The site on this bacterial DUF971 domain-containing protein poses a mixed chemical problem. Along its strands and neighbouring loops, greasy side chains lie among threonines, charged residues and exposed backbone, so a binder has to cover hydrocarbon without stranding polar groups. Our binder is a nanobody, and both chains are numbered sequentially, with no antibody scheme. All structures and binding outcomes here are predictions from modelling, not measurements.

Target: MVTLPTGFELAPQARELILTWTDGEVTRHDYTELRRLCPCANCEIERDKVRQSMGLRIISGTRPHPAAPLLLKVEPVGRYALRFEWEDGHSAGIYPFAFLREHRLE

Starting nanobody: EVQLVESGGGLVQPGGSLRLSCAASDYVSSFYFIGWYRQAPGKGREFVAAIYLGDFLEYADSVKGRFTISRDNSKNTVYLQMNSLRAEDTAVYYCAANESFNRLGLYWGQGTQVTVSS

Computed backbone of the complex, before any changes:
């Protein structure tokens, strides 16, 4: 079905992005997971290098950092995705709506 | 704040047509999202059609091919042309908008009743 974001809110204390959608759903997204799963070309290349390294263990979602970067800006891209700008300066990720609906907090 | 006023509802026979209008207090050409929802008695509001990012027309599957959303920027008005109406289209129709993509929720009009009855 056609499912588009109708709005968003940043919850920096919880480090969550909140989205509302045309179907009336509300989804919540953890900054750490969104940043870790950034689908931009450089981030995908980096993840591929780590996965293809001999003997290296990939520890998804368990990075031992005190805090994920804050999500600073959310912009629509066409009718299919959102672009995020992060506190660490990264802004190349374009996250399809279907991806966001799949990678949501319970 | 955006104000939205719907008009054009009424009683129509199955197979008939109606055109709904939504007059907006701000320029509709610049809206992130403006469109139509409907709510039948005892049900939640359901998406019908919208103009997204000023250019993209989106429709619920249940109305594709029968309903057409359009706008007239000179009148600051969005229309919903409803053809081949069926009993299940009976509902209060609401205009809904978010002027910019930076807040939760939608502004809503007061609604206009559409009744499809023989």
């Amino acid at each position: 079905m056609v499912t588009l974001p109708t709005g968003f809110e940043l919850a920096p204390q919880a480090r969550e992005l909140i989205l509302t959608w045309t179907d009336g759903e509300v989804t919540r997204h953890d900054y750490t997971e969104l940043r870790r799963l950034c689908p931009c070309a450089n981030c995908e290349i980096e993840r591929d290098k780590v996965r293809q390294s001999m003997g290296l263990r990939i520890i998804s979602g368990t990075r031992p950092h005190p805090a994920a970067p804050l999500l600073l800006k959310v912009e629509p891209v066409g009718r299919y995705a959102l672009r995020f700008e992060w506190e660490d300066g990264h802004s190349a990720g374009i996250y399809p709506f279907a991806f966001l609906r799949e990678h949501r907090l319970e | 704040e955006v104000q939205l006023v719907e008009s054009g509802g009424g009683l129509v026979q199955p197979g008939g047509s109606l055109r709904l209008s939504c007059a907006a207090s701000d320029y509709v050409s610049s809206f992130y999202f403006i469109g139509w929802y409907r709510q039948a008695p005892g049900k939640g509001r359901e998406f019908v059609a919208a103009i997204y990012l000023g250019d993209f027309l989106e429709y619920a599957d249940s109305v594709k091919g029968r309903f057409t959303i359009s706008r007239d920027n000179s009148k600051n008005t969005v229309y919903l042309q409803m053809n081949s109406l069926r009993a299940e289209d009976t509902a209060v129709y609401y205009c809904a908008a978010n002027e910019s993509f930076n807040r939760l929720g939608l502004y809503w009009g007061q609604g206009t009743q559409v009744t499809v009855s023989s």

In the starting model, the binder's CDR3 runs along target Phe8, CDR1 lies against target Pro5 and Thr6, and CDR2 covers target Leu4 and Arg79. Each mutant is compared with the parent sequence, meaning the best design up to that point.

## Mutant 1: CDR2 and CDR3

Together, Y59R, N98T, L104W and L106N are predicted to weaken binding severely. In the parent, Tyr59 grazes target Val2, Asn98 hydrogen-bonds to the target's Thr6 backbone, Leu106 touches that threonine, and Leu104 covers target Phe8, Glu9, Ile18 and Thr20. The mutant cannot be placed reliably, and we cannot apportion the blame.

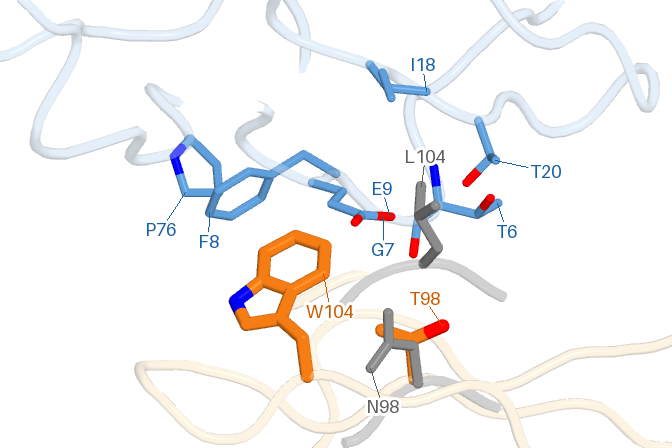
L104W and N98T, laid onto the parent's pose near target Thr6, Phe8 and Thr20, with old side chains gray, new ones orange and target residues blue. These views use one predicted model apiece and draw its polar contacts as dashes; the text goes by what most predictions agree on, which may be fewer bonds.

## Mutant 2: position 52

With Y52F, the binder is predicted to bind the target more avidly. This CDR2 ring keeps target Leu4 but gives up Arg79 and Phe97. A few contacts elsewhere lapse, while binder Phe101 gains a backbone hydrogen bond to target Phe8. Perhaps shedding the hydroxyl lets the loops settle better. Y52F enters the parent sequence.

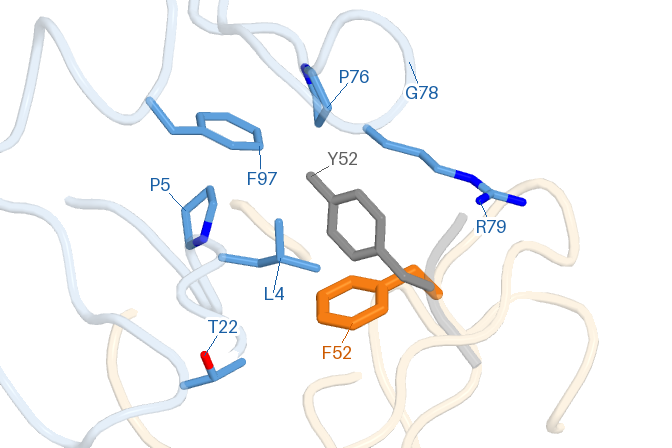
Y52F near target Leu4, Arg79 and Phe97.

## Mutant 3: position 32

Y32L appears, in the model, to impair binding. Tyr32 of CDR1 hydrogen-bonds to the target's Pro5 backbone and rests against Thr6 and Pro76. Leucine cannot make that side-chain bond and only brushes the latter residues, which probably explains the loss.

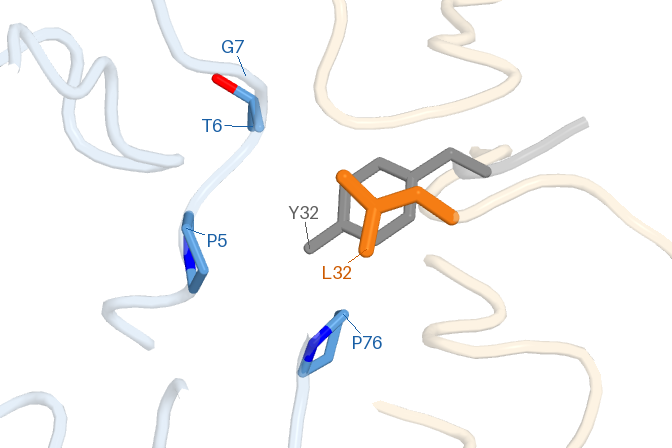
Y32L beside target Pro5, Thr6 and Pro76.

## Mutant 4: position 52

Consider F52L. Relative to the parent sequence, predicted affinity is lowered. Leucine still meets target Leu4, so the contacts say little; a flat ring may simply fill this space better than a branched chain.

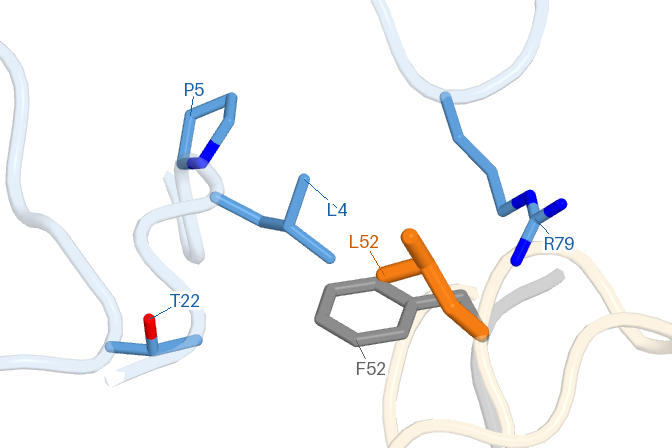
F52L near target Leu4 and Pro5.

## Mutant 5: position 106

L106N is predicted to weaken binding sharply. Leu106 in CDR3 now only skims target Thr6, yet the mutant has no dependable docking position. I suspect the leucine supports the loop's shape. This mutation could by itself account for the first mutant's result, though its companions are not thereby cleared.

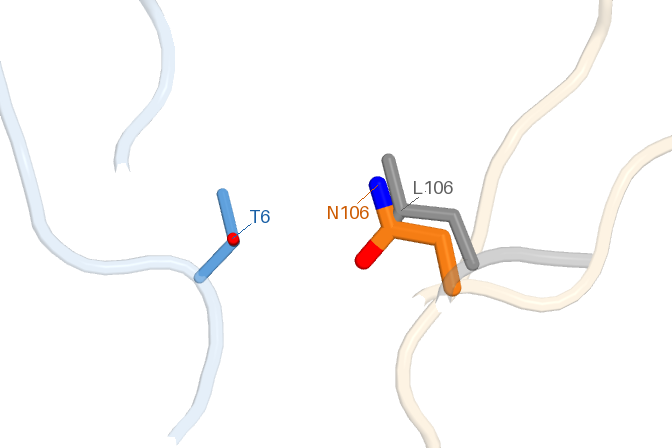
L106N beside target Thr6.

## Mutant 6: position 52

With F52I, the binder is expected to bind less avidly. Isoleucine retains target Leu4, although binder Asp61 loses its hydrogen bond to the target's Met1 backbone. Both aliphatic replacements fall short, suggesting that hydrophobicity alone is insufficient here.

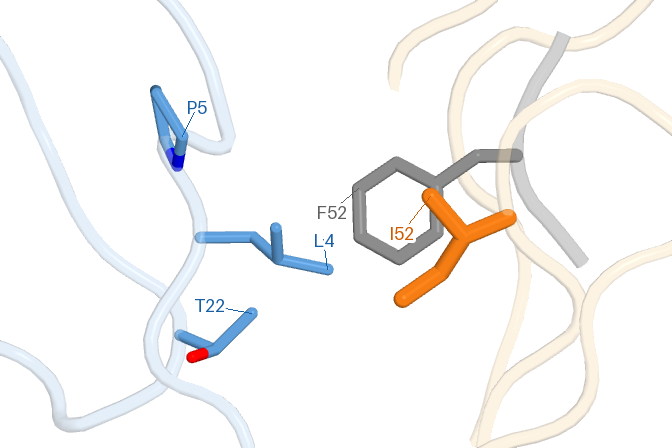
F52I near target Leu4, Pro5 and Thr22.

## Mutant 7: all three CDRs

Combining Y32I, F52W, F56P and R103N appears to impair modelled binding greatly. The mutations remove the hydroxyl bonded to target Pro5, alter both rings over target Leu4, and replace a residue whose backbone pairs with target Phe8. No credible complex emerges, and no single cause can be isolated.

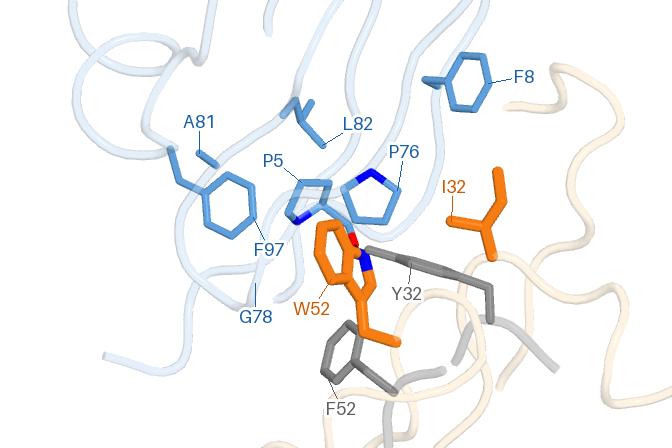
F52W and Y32I near target Pro5, Pro76 and Phe97.

## Mutant 8: position 56

Consider F56L. Computed affinity is essentially neither raised nor lowered. Phe56 in CDR2 lies against target Leu4 and Arg79; leucine keeps Arg79 and trades Leu4 for Gly78. Aromaticity seems dispensable here, but without a gain the parent keeps phenylalanine.

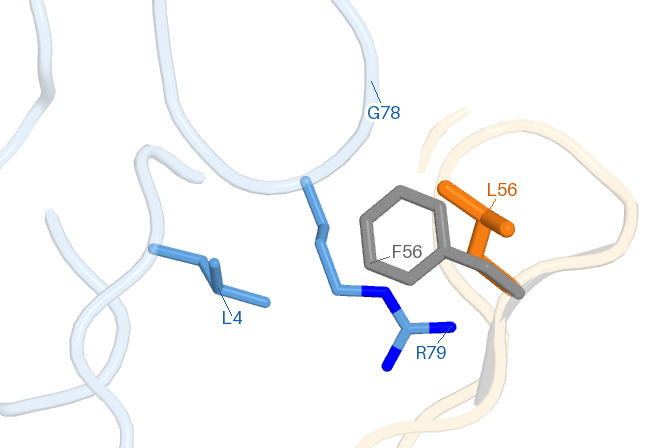
F56L among target Leu4, Gly78 and Arg79.

## Mutant 9: position 101

F101Y weakens predicted binding. Phe101 in CDR3 nestles among target Pro5, Thr6, Gly7, Phe8, Val74, Pro76 and Leu82. Tyrosine keeps the backbone bond to Phe8 and adds a hydrogen bond to the Val74 backbone, but its nonpolar contacts shrink to Phe8 and Pro76. The new bond presumably cannot repay the cost of fitting a hydroxyl into this greasy pocket.

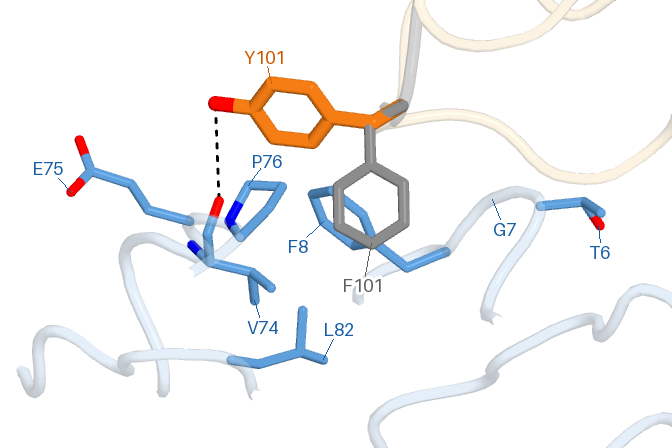
F101Y among target Phe8, Val74, Pro76 and Leu82.

## Mutant 10: position 104

With L104E, the binder is predicted to bind less avidly, and its position on the target becomes uncertain. Leu104 in CDR3 covers target Phe8, Glu9, Ile18 and Thr20. A carboxylate there would probably be costly to desolvate and repelled by Glu9.

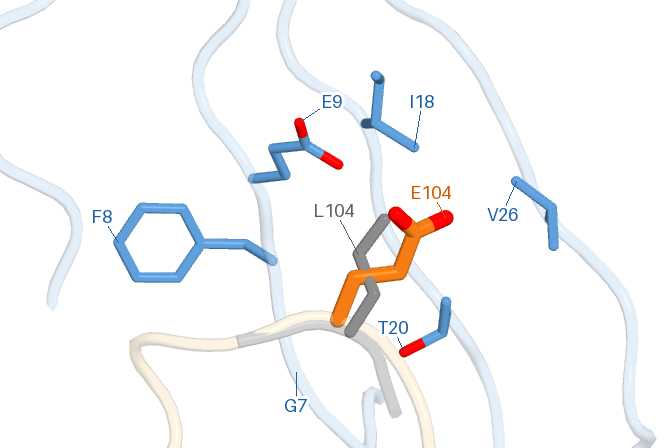
L104E near target Phe8, Glu9, Ile18 and Thr20.

## Mutant 11: position 104

L104V appears to improve binding in the model. Valine no longer reaches target Ile18 but keeps Phe8, Glu9 and Thr20. It stays nonpolar, and its beta-branching may favor an extended backbone alongside the target strand. The parent sequence now carries Y52F and L104V.

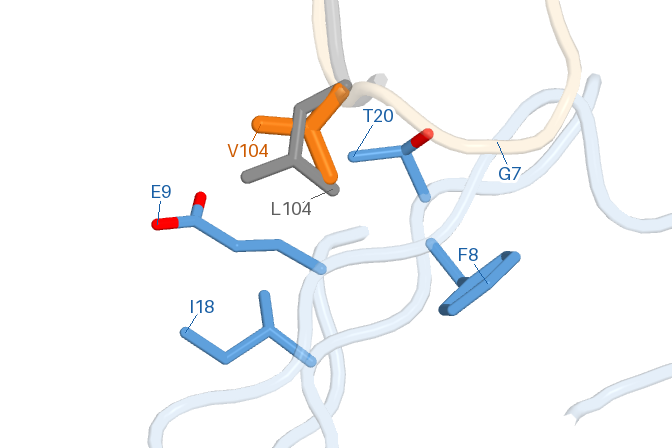
L104V against target Phe8, Glu9 and Thr20.

## Mutant 12: position 101

Consider F101M. Predicted affinity stays about where it was. Methionine loses target Thr6, Val74 and Leu82 while retaining Pro5, Gly7, Phe8, Pro76 and the backbone bond to Phe8. A flexible, nonpolar chain seems an adequate substitute for the ring, though it is not adopted at this step.

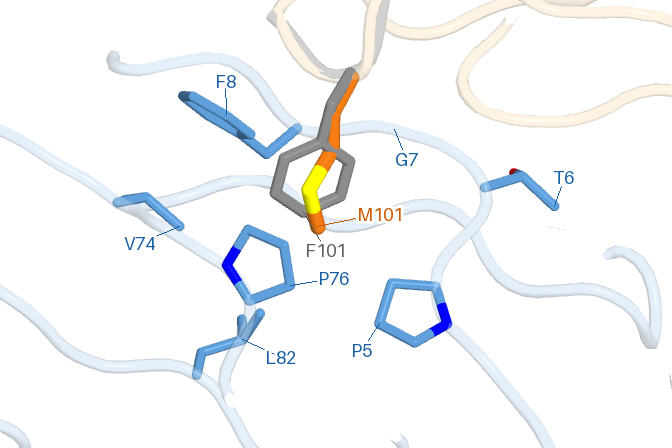
F101M among target Pro5, Phe8 and Pro76.

## Mutant 13: CDR2 and CDR3

E58A, S100E, F101M and N102E together improve predicted binding. Ala58 gives up the salt bridge to target Arg79 and the contact with Val2, and only grazes Leu4, which binder Phe56 now touches. Glu100, like the serine, makes no lasting contact. Met101 holds target Pro5, Phe8 and Pro76, and Glu102 meets Phe8 as the asparagine did.

F101M alone was neutral, so the gain presumably involves the other mutations, but the contacts do not show how. All four enter the parent sequence.

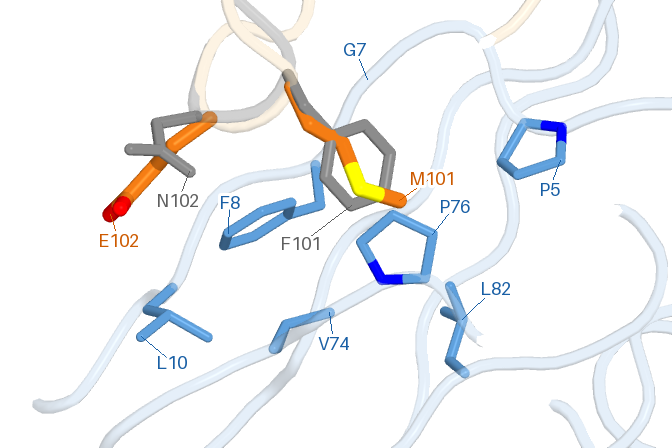
F101M and N102E near target Pro5, Phe8 and Pro76.

## Mutant 14: CDR3

With E99R, M101F, E102R and V104P, the binder is expected to bind far less avidly. Position 99 remains out of contact, Phe101 refills its pocket, and Arg102 still touches target Phe8. Pro104 keeps target Phe8 and Glu9 and makes a backbone hydrogen bond to Thr20. These contacts do not explain the drop; the charge reversals and proline's rigidity are both candidates.

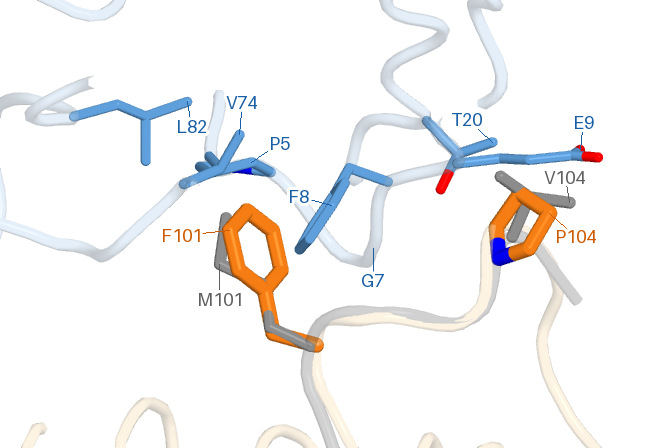
M101F and V104P near target Phe8, Glu9 and Thr20.

## Mutant 15: position 32

Y32Q appears to impair predicted binding markedly. Glutamine can donate hydrogen bonds, yet it keeps neither the tyrosine's bond to target Pro5 nor its contact with Thr6. The ring probably both supplies surface and holds the donor in place.

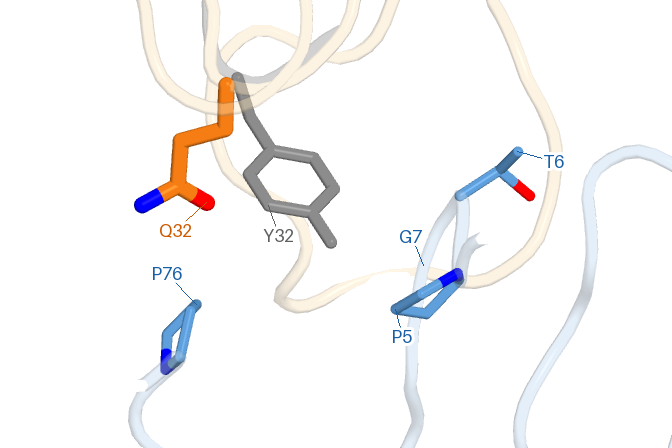
Y32Q near target Pro5 and Thr6.

## Mutant 16: position 98

Consider N98Y. Computed affinity is greatly lowered, and no trustworthy arrangement of the complex is found. Asn98, at the base of CDR3, hydrogen-bonds to the target's Thr6 backbone. Tyrosine is probably too bulky to stand in for that small amide.

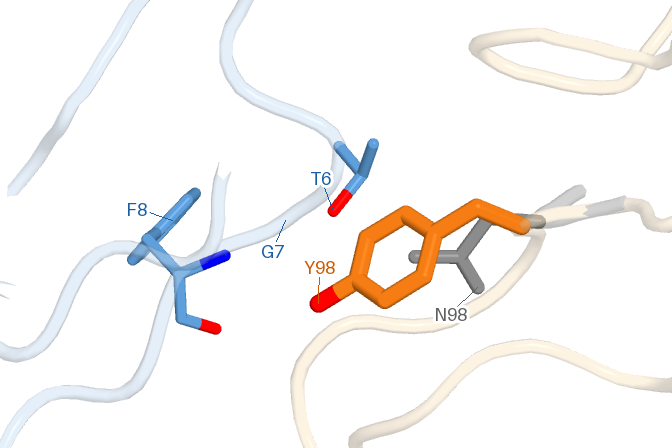
N98Y, laid onto the parent's pose beside target Thr6, Gly7 and Phe8.

## Mutant 17: position 32

Y32K is predicted to weaken binding. Lysine forms no persistent contact, forfeiting target Pro5 and Thr6, while binder Met101 exchanges target Pro76 for Thr6 and Gly7. Aliphatic, amide and charged replacements all fall short, which suggests that the ring and hydroxyl work together.

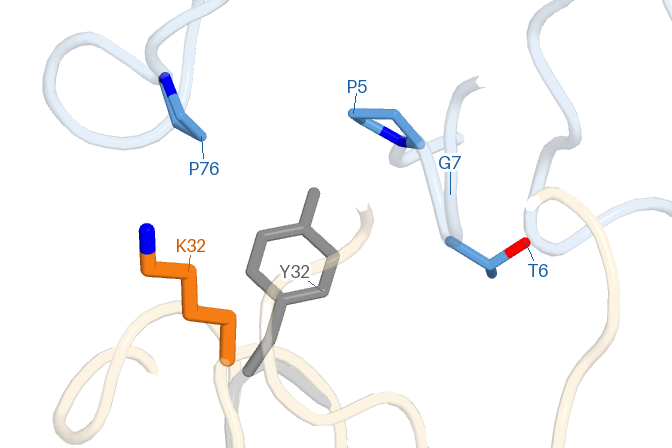
Y32K near target Pro5, Thr6 and Pro76.

## Mutant 18: position 34

With I34M, the binder is expected to bind much as before. Neither side chain at this CDR1 position engages the target, so a neutral nonpolar swap is unsurprising. Ile34 stays.

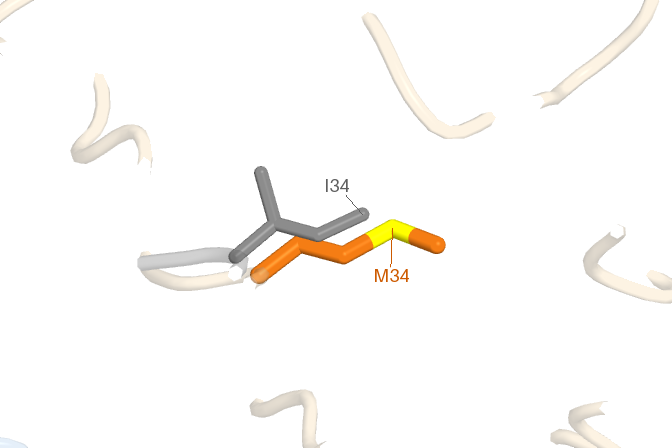
I34M, with no target residue close enough to draw.

## What the predictions favor

The best design is mutant 13, carrying Y52F, E58A, S100E, F101M, N102E and L104V. Its predicted binding is far better than the starting nanobody's, with moderate confidence in the modelled interface.

Final nanobody: EVQLVESGGGLVQPGGSLRLSCAASDYVSSFYFIGWYRQAPGKGREFVAAIFLGDFLAYADSVKGRFTISRDNSKNTVYLQMNSLRAEDTAVYYCAANEEMERVGLYWGQGTQVTVSS

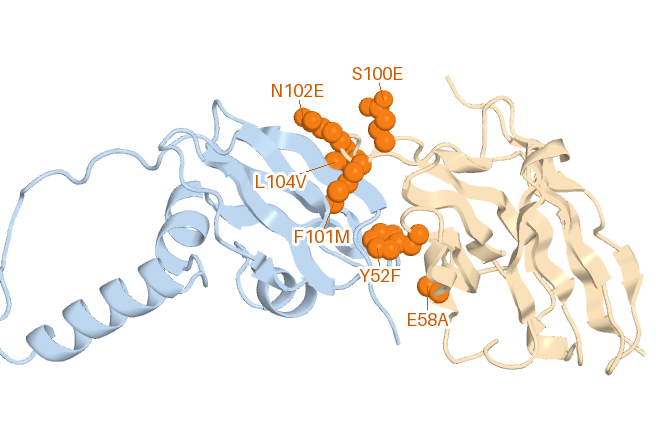
The final complex, with the target pale blue, the binder pale orange and side chains that differ from the start as orange spheres.

The predictions favor a binder that satisfies the target's exposed backbone: Tyr32 bonding to target Pro5, Asn98 to Thr6, and the main chain at positions 101 and 103 pairing with Phe8. Framework Tyr37 and Asp61 add bonds to target Thr22 and Met1, though neither was varied.

Around these bonds, they favor well-fitted nonpolar side chains: phenylalanine at 52 against target Leu4, phenylalanine or leucine at 56 beside Arg79, methionine or phenylalanine at 101 between Phe8 and Pro76, and a compact valine at 104. Leu106 is worth keeping despite its slight contact, whereas the salt bridge from position 58 can be given up, at least alongside the accompanying mutations.

The models argue against replacing Tyr32, and against an aliphatic residue at 52, a bulky ring at 98, a ring hydroxyl at 52 or 101, a carboxylate at 104 and asparagine at 106.